# Fitting a nanobody to the loops of serine acetyltransferase

A surface made of loops poses an awkward chemical problem. On serine acetyltransferase from Coriobacteriia, the site in question mixes prolines and glycines with acidic side chains and the occasional basic one. A binder has to cover the nonpolar patches while leaving the nearby charges either a partner or access to water.

The target sequence is: MNINADFVVAAGGKGFPRSLGTLLLNPCFHAVALFRLSALLYRGHLEPLAKIVWCLNRMLYHVDLDYKAKLAPGFRLVHGLGVVIGAGVVSEGPLTVYQGVTIGGSHGRHREDGRGGVFWQPHFGSDVTLYTNSCVFGPVYVGDGAIVKAARIVTEDVEPGRKI

The starting nanobody, a 118-residue VHH, is: EVQLVESGGGLVQPGGSLRLSCAASGFPISLYAISWVRQAPGKGLEWIGRINAQGTIEYNPSLQSLVTISRDNSKNTLYLQMNSLRAEDTATYYCARDDKYFNYYAYWGQGTTVTVSS

Numbering runs sequentially along each chain, with no antibody scheme. Each round makes one or more replacements in the incumbent, the best design so far. All structures and binding outcomes here are computed, and none is measured.

## Round 1: K100→Y

The K100→Y variant is predicted to be a weaker binder than the incumbent. In the binder's CDR3 loop, K100 lies against target E92 and forms a salt bridge with it. Tyrosine has no reliable placement, and losing the positive charge beside an acid is a plausible cost.

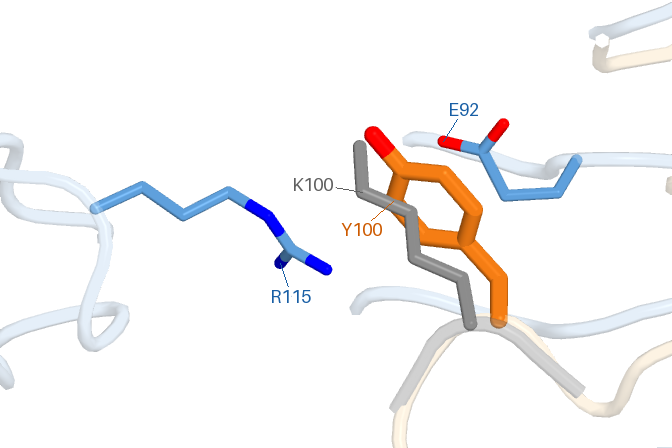
K100→Y near target E92 and R115, with the old side chain gray, the new one orange and target residues blue. Each close-up shows one of several predicted models, with close polar atoms joined by dashes; the description keeps to bonds found in a majority of the models.

## Round 2: F102→L

With F102→L, the modelled interface binds worse. The CDR3 phenylalanine rests on target Y141, G143 and the stretch from D157 to P160. Leucine's position is uncertain, but it probably cannot cover this patch as a broad, flat ring does.

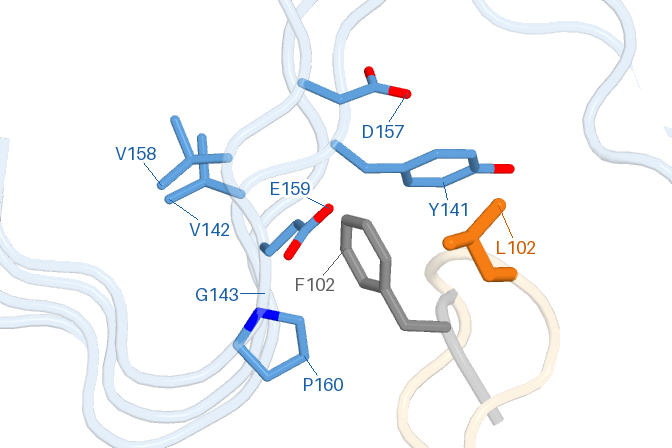
F102→L beside target Y141, G143 and D157 through P160.

## Round 3: N52→R

For N52→R, binding is expected to deteriorate sharply. N52, in CDR2, only grazes target E92. Arginine might seem a natural partner for that acid, yet the variant settles into no clear pose. The position may lack room for a long side chain.

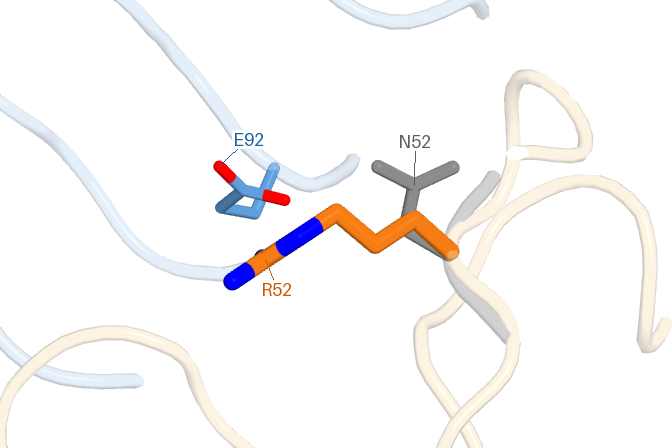
N52→R near target E92, with the variant overlaid on the earlier design's pose.

## Round 4: Y32→F, N52→Y and F102→W

Computed binding with Y32→F, N52→Y and F102→W is far weaker than the incumbent's. Y32, in CDR1, touches target P94 and S126 and hydrogen-bonds to D127. Phenylalanine lacks its hydroxyl, while the other replacements add bulk. With no dependable structure, the blame cannot be divided.

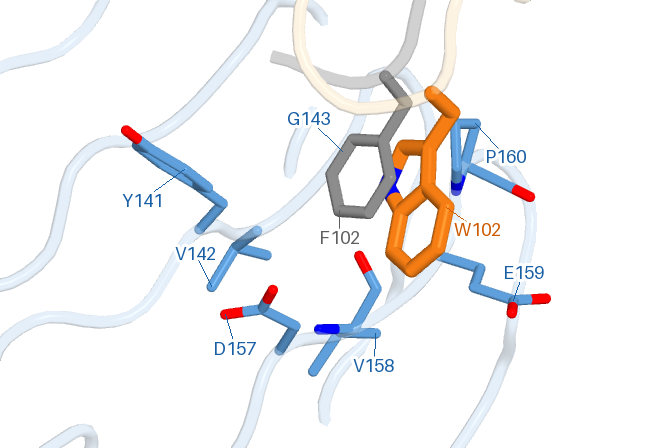
F102→W near target Y141 and D157 through P160, superimposed on the earlier design's pose.

## Round 5: L31→A, Y101→R and N103→G

Following L31→A, Y101→R and N103→G, the nanobody is predicted to bind much less tightly. Binder L31 contacts target P73 and P94, while binder Y101 hydrogen-bonds to target E92 and lies against H123, F124 and Y141. N103 has no lasting target contact, though glycine could loosen CDR3. The new arrangement is unresolved, and no single cause stands out.

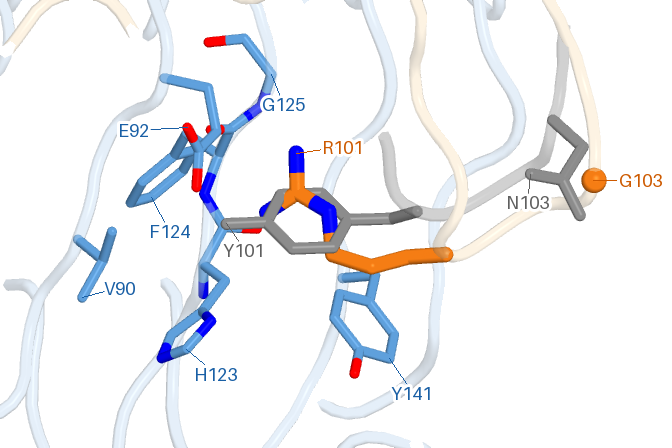
Y101→R and N103→G with target E92, H123, F124 and Y141.

## Round 6: Y32→H, D99→N and Y101→R

The variant carrying Y32→H, D99→N and Y101→R is modelled as a far weaker binder. D99, in CDR3, hydrogen-bonds to the backbone of target D144, despite their like charges. Asparagine could ease that repulsion, but the tyrosines bonded to target D127 and E92 go at the same time. No trustworthy pose emerges, and the effects remain entangled.

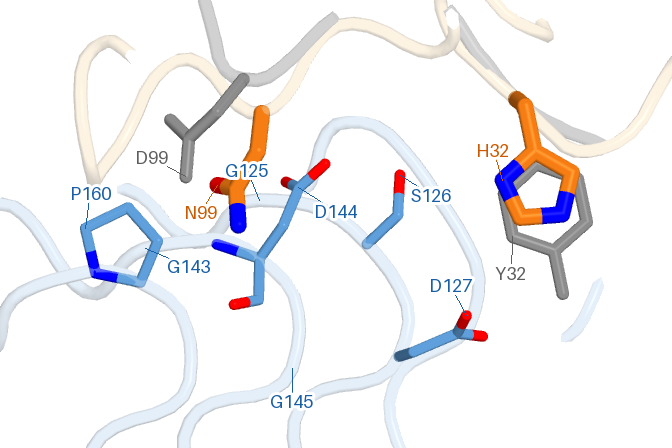
Y32→H and D99→N near target S126, D127 and D144, overlaid on the earlier design's pose.

## Round 7: L31→A

With L31→A alone, the interface is predicted to bind worse. The CDR1 leucine offers a nonpolar surface to the rings of target P73 and P94. Alanine presumably covers less of them, although its placement is uncertain.

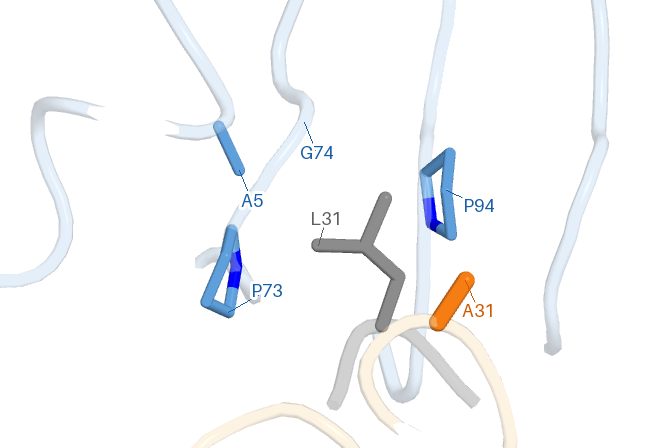
L31→A beside target A5, P73 and P94.

## Round 8: Q54→I

For Q54→I, computed binding deteriorates. Q54, in CDR2, only brushes target A72 and P73, so there is little contact to lose. Isoleucine yields no settled pose. Its branching close to the backbone may suit this loop poorly.

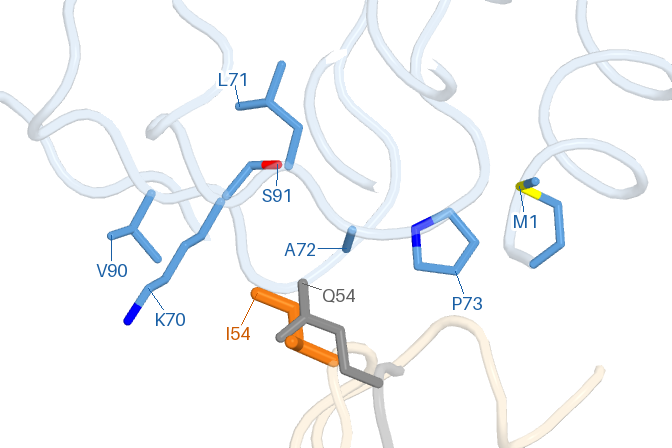
Q54→I near target K70, L71, A72 and P73.

## Round 9: Q54→F

Predicted binding with Q54→F is far stronger than the incumbent's. Where glutamine hardly reaches the target, phenylalanine lies against its K70, L71 and A72, although binder D99 loses contact with target P160. Given the isoleucine result, the ring's reach and flat shape seem to matter beyond being nonpolar. This variant becomes the incumbent.

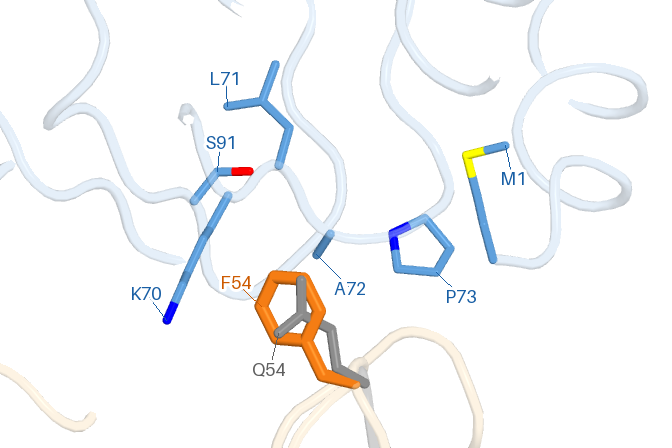
Q54→F near target K70, L71, A72 and P73.

## Round 10: S30→Y, L31→A and E58→Y

Following S30→Y, L31→A and E58→Y, the binder is expected to hold less tightly. In CDR1, Y30 gains contact with target A5 and P73, but A31 keeps only P73, giving up the A5 and P94 contacts that leucine now makes. In CDR2, position 58 loses a faint touch on target R115, and F54 gains target E92. The added packing apparently fails to offset the losses.

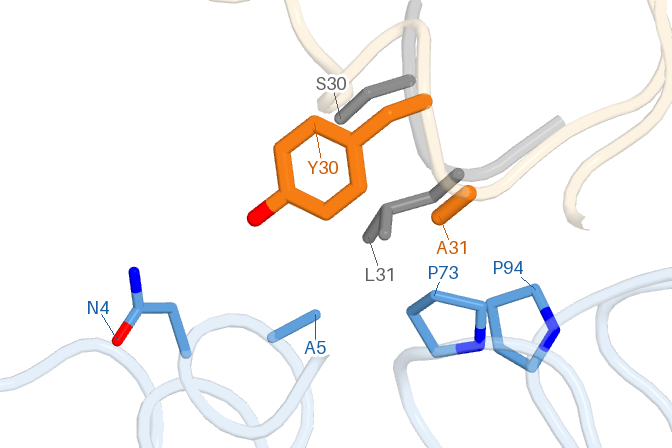
S30→Y and L31→A with target A5, P73 and P94.

## Round 11: L31→A, T56→D and A106→P

The variant with L31→A, T56→D and A106→P is predicted to be a stronger binder. A31 loses target A5 but keeps P73 and P94. D56 in CDR2 and P106 in CDR3, at positions previously without steady contact, skim target K70 and D144 respectively, and binder A53 settles against target A72.

Aspartate may attract the lysine, and proline may stiffen its loop, but neither is tested alone. All three replacements carry forward, including one that fares worse by itself in round 7.

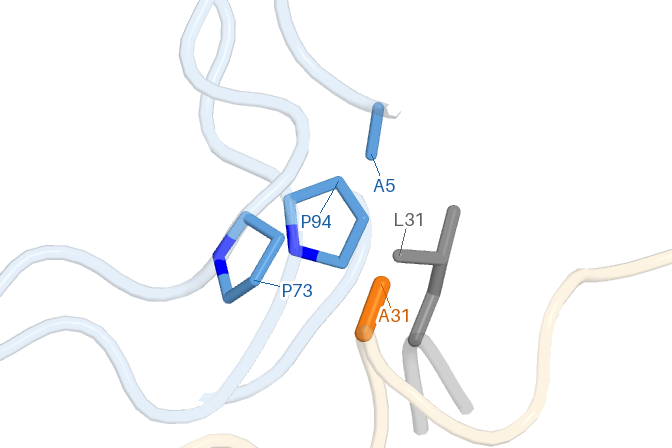
L31→A with target A5, P73 and P94.

## Round 12: S30→G, E58→D and K100→F

With S30→G, E58→D and K100→F, the modelled interface binds far worse. Binder E58 now forms a salt bridge with target R115, which the shorter aspartate fails to keep. F100 leans on R115 but gives up lysine's bridge to target E92, while position 30 still just grazes target P73. The lost charge pairs are a likely cause, though their shares are unknown.

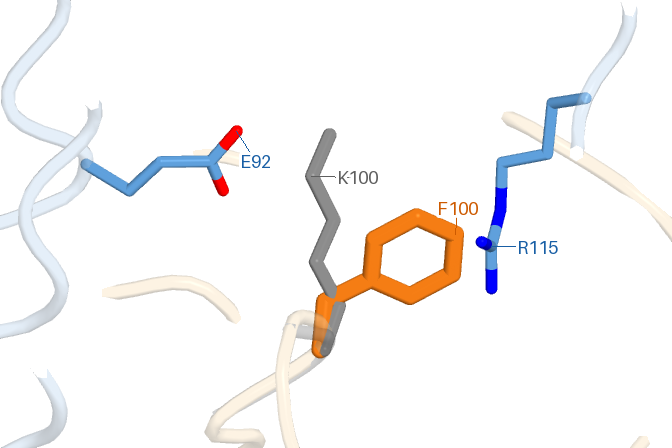
K100→F near target E92 and R115.

## Round 13: R97→Q

For R97→Q, binding is predicted to fall steeply. R97, at the start of CDR3, forms a salt bridge with target D127. Glutamine is shorter and neutral, and the variant cannot be placed reliably, suggesting that this charge pair helps anchor the nanobody.

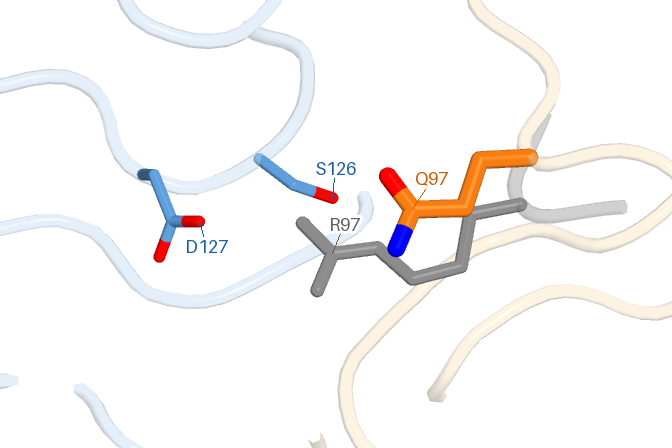
R97→Q beside target S126 and D127.

## Round 14: Y101→N

Computed binding with Y101→N is stronger than the incumbent's. Asparagine keeps contact with target Y141 but gives up H123, F124 and the hydrogen bond to E92. Binder K100 also loses its bridge to E92. These losses do not explain the gain, though a smaller residue may let CDR3 sit more comfortably. N101 is kept.

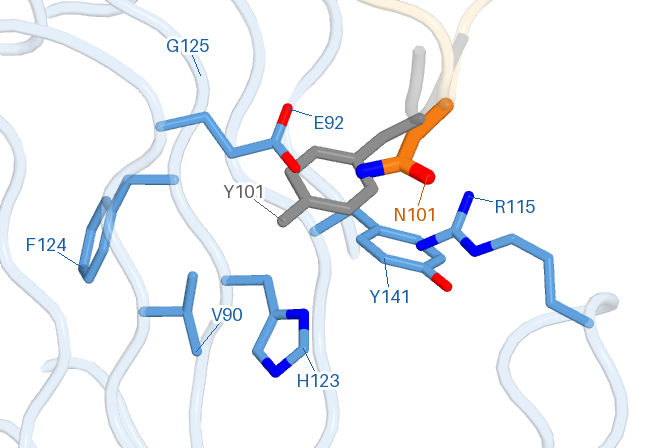
Y101→N among target E92, H123, F124 and Y141.

## Round 15: F102→S

Following F102→S, the nanobody is expected to bind much less tightly. The ring spans target Y141, G143 and V158 through P160, whereas the serine variant has no well-defined pose. Together with the leucine result, this points to a need for broad nonpolar coverage.

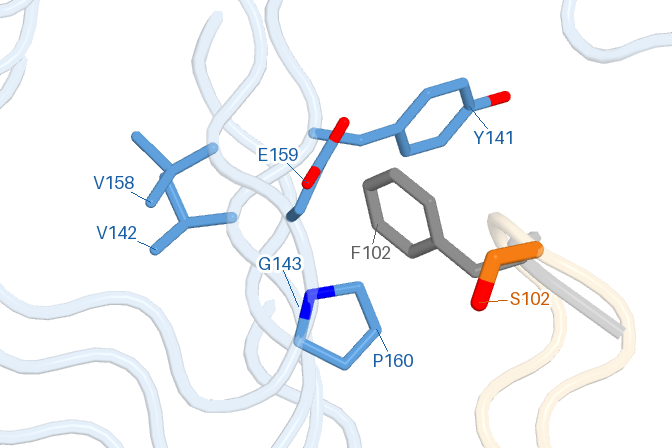
F102→S beside target Y141, G143 and V158 through P160.

## Round 16: F54→E

The F54→E variant is modelled as a far weaker binder. It swaps the ring lying along target K70, L71 and A72 for a charged group that is costly to remove from water. Its geometry is uncertain, but any attraction to K70 seems a poor substitute for that packing.

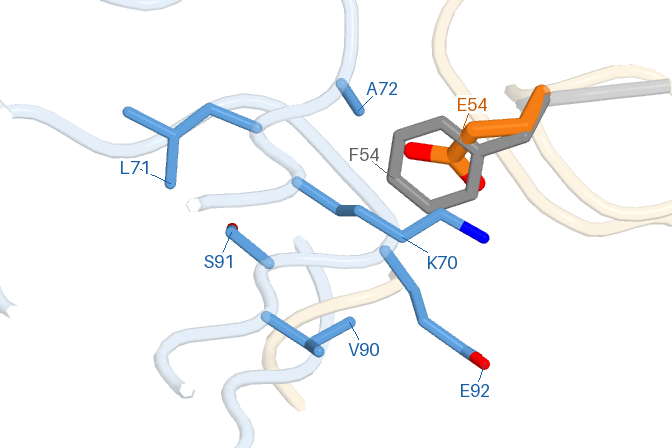
F54→E near target K70, L71, A72 and E92, superimposed on the earlier design's pose.

## Round 17: Y32→L

With Y32→L, the interface is predicted to bind far worse. Tyrosine rests against target P94, S126 and D127 and hydrogen-bonds to that aspartate. Leucine finds no convincing placement, plausibly because it offers neither the ring nor the hydroxyl.

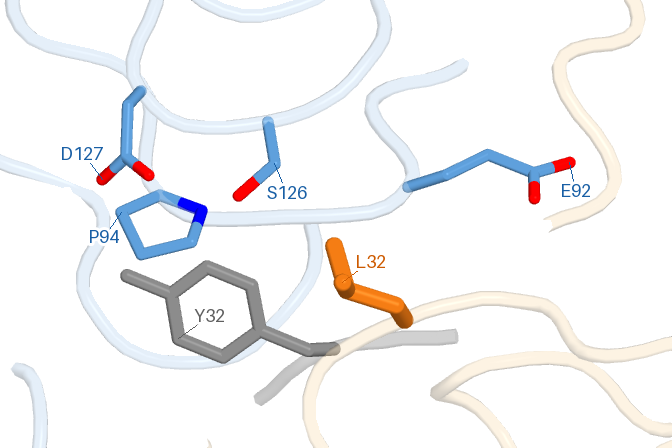
Y32→L beside target P94, S126 and D127.

## The resulting design

The best design is the round 14 variant, which carries L31→A, Q54→F, T56→D, Y101→N and A106→P. Its predicted binding is far better than the start's, and its interface is modelled with confidence.

Its sequence is: EVQLVESGGGLVQPGGSLRLSCAASGFPISAYAISWVRQAPGKGLEWIGRINAFGDIEYNPSLQSLVTISRDNSKNTLYLQMNSLRAEDTATYYCARDDKNFNYYPYWGQGTTVTVSS

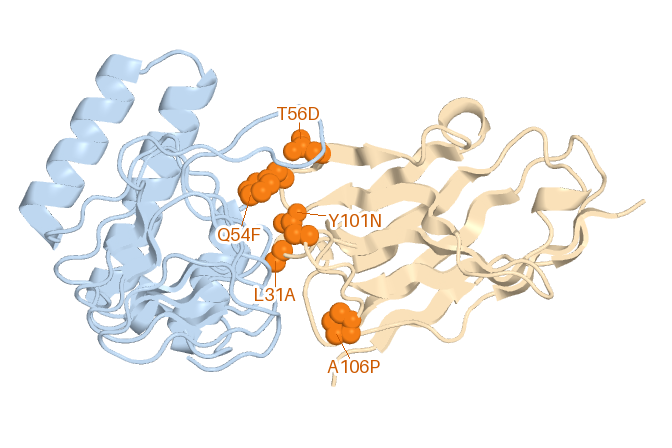
The whole final complex, with the target pale blue, the binder pale orange and side chains that differ from the start as orange spheres.

## What this target wants

The predictions favor aromatic rings on separate loop patches. Binder F54 covers target K70 through A72, and binder F102 covers target Y141, G143 and V158 through P160. At position 32 they favor tyrosine, which combines packing against target P94 and S126 with a hydrogen bond to D127.

They also favor complementary charges around those rings, most clearly binder R97 against target D127. In the final model, binder R50 pairs with target E92 and binder D56 with target K70, though neither pairing is tested alone. Position 101 does better with a small polar asparagine than with tyrosine, despite touching less of the target.

The replacements to avoid, on these predictions, are those that remove the ring at 32, 54 or 102, neutralize 97, or put arginine at 52. Aromatic residues at 100 also appear only in losing variants. Nonpolar character alone is a poor guide here: isoleucine at 54 and leucine at 32 or 102 all fall short where a flat ring is favored.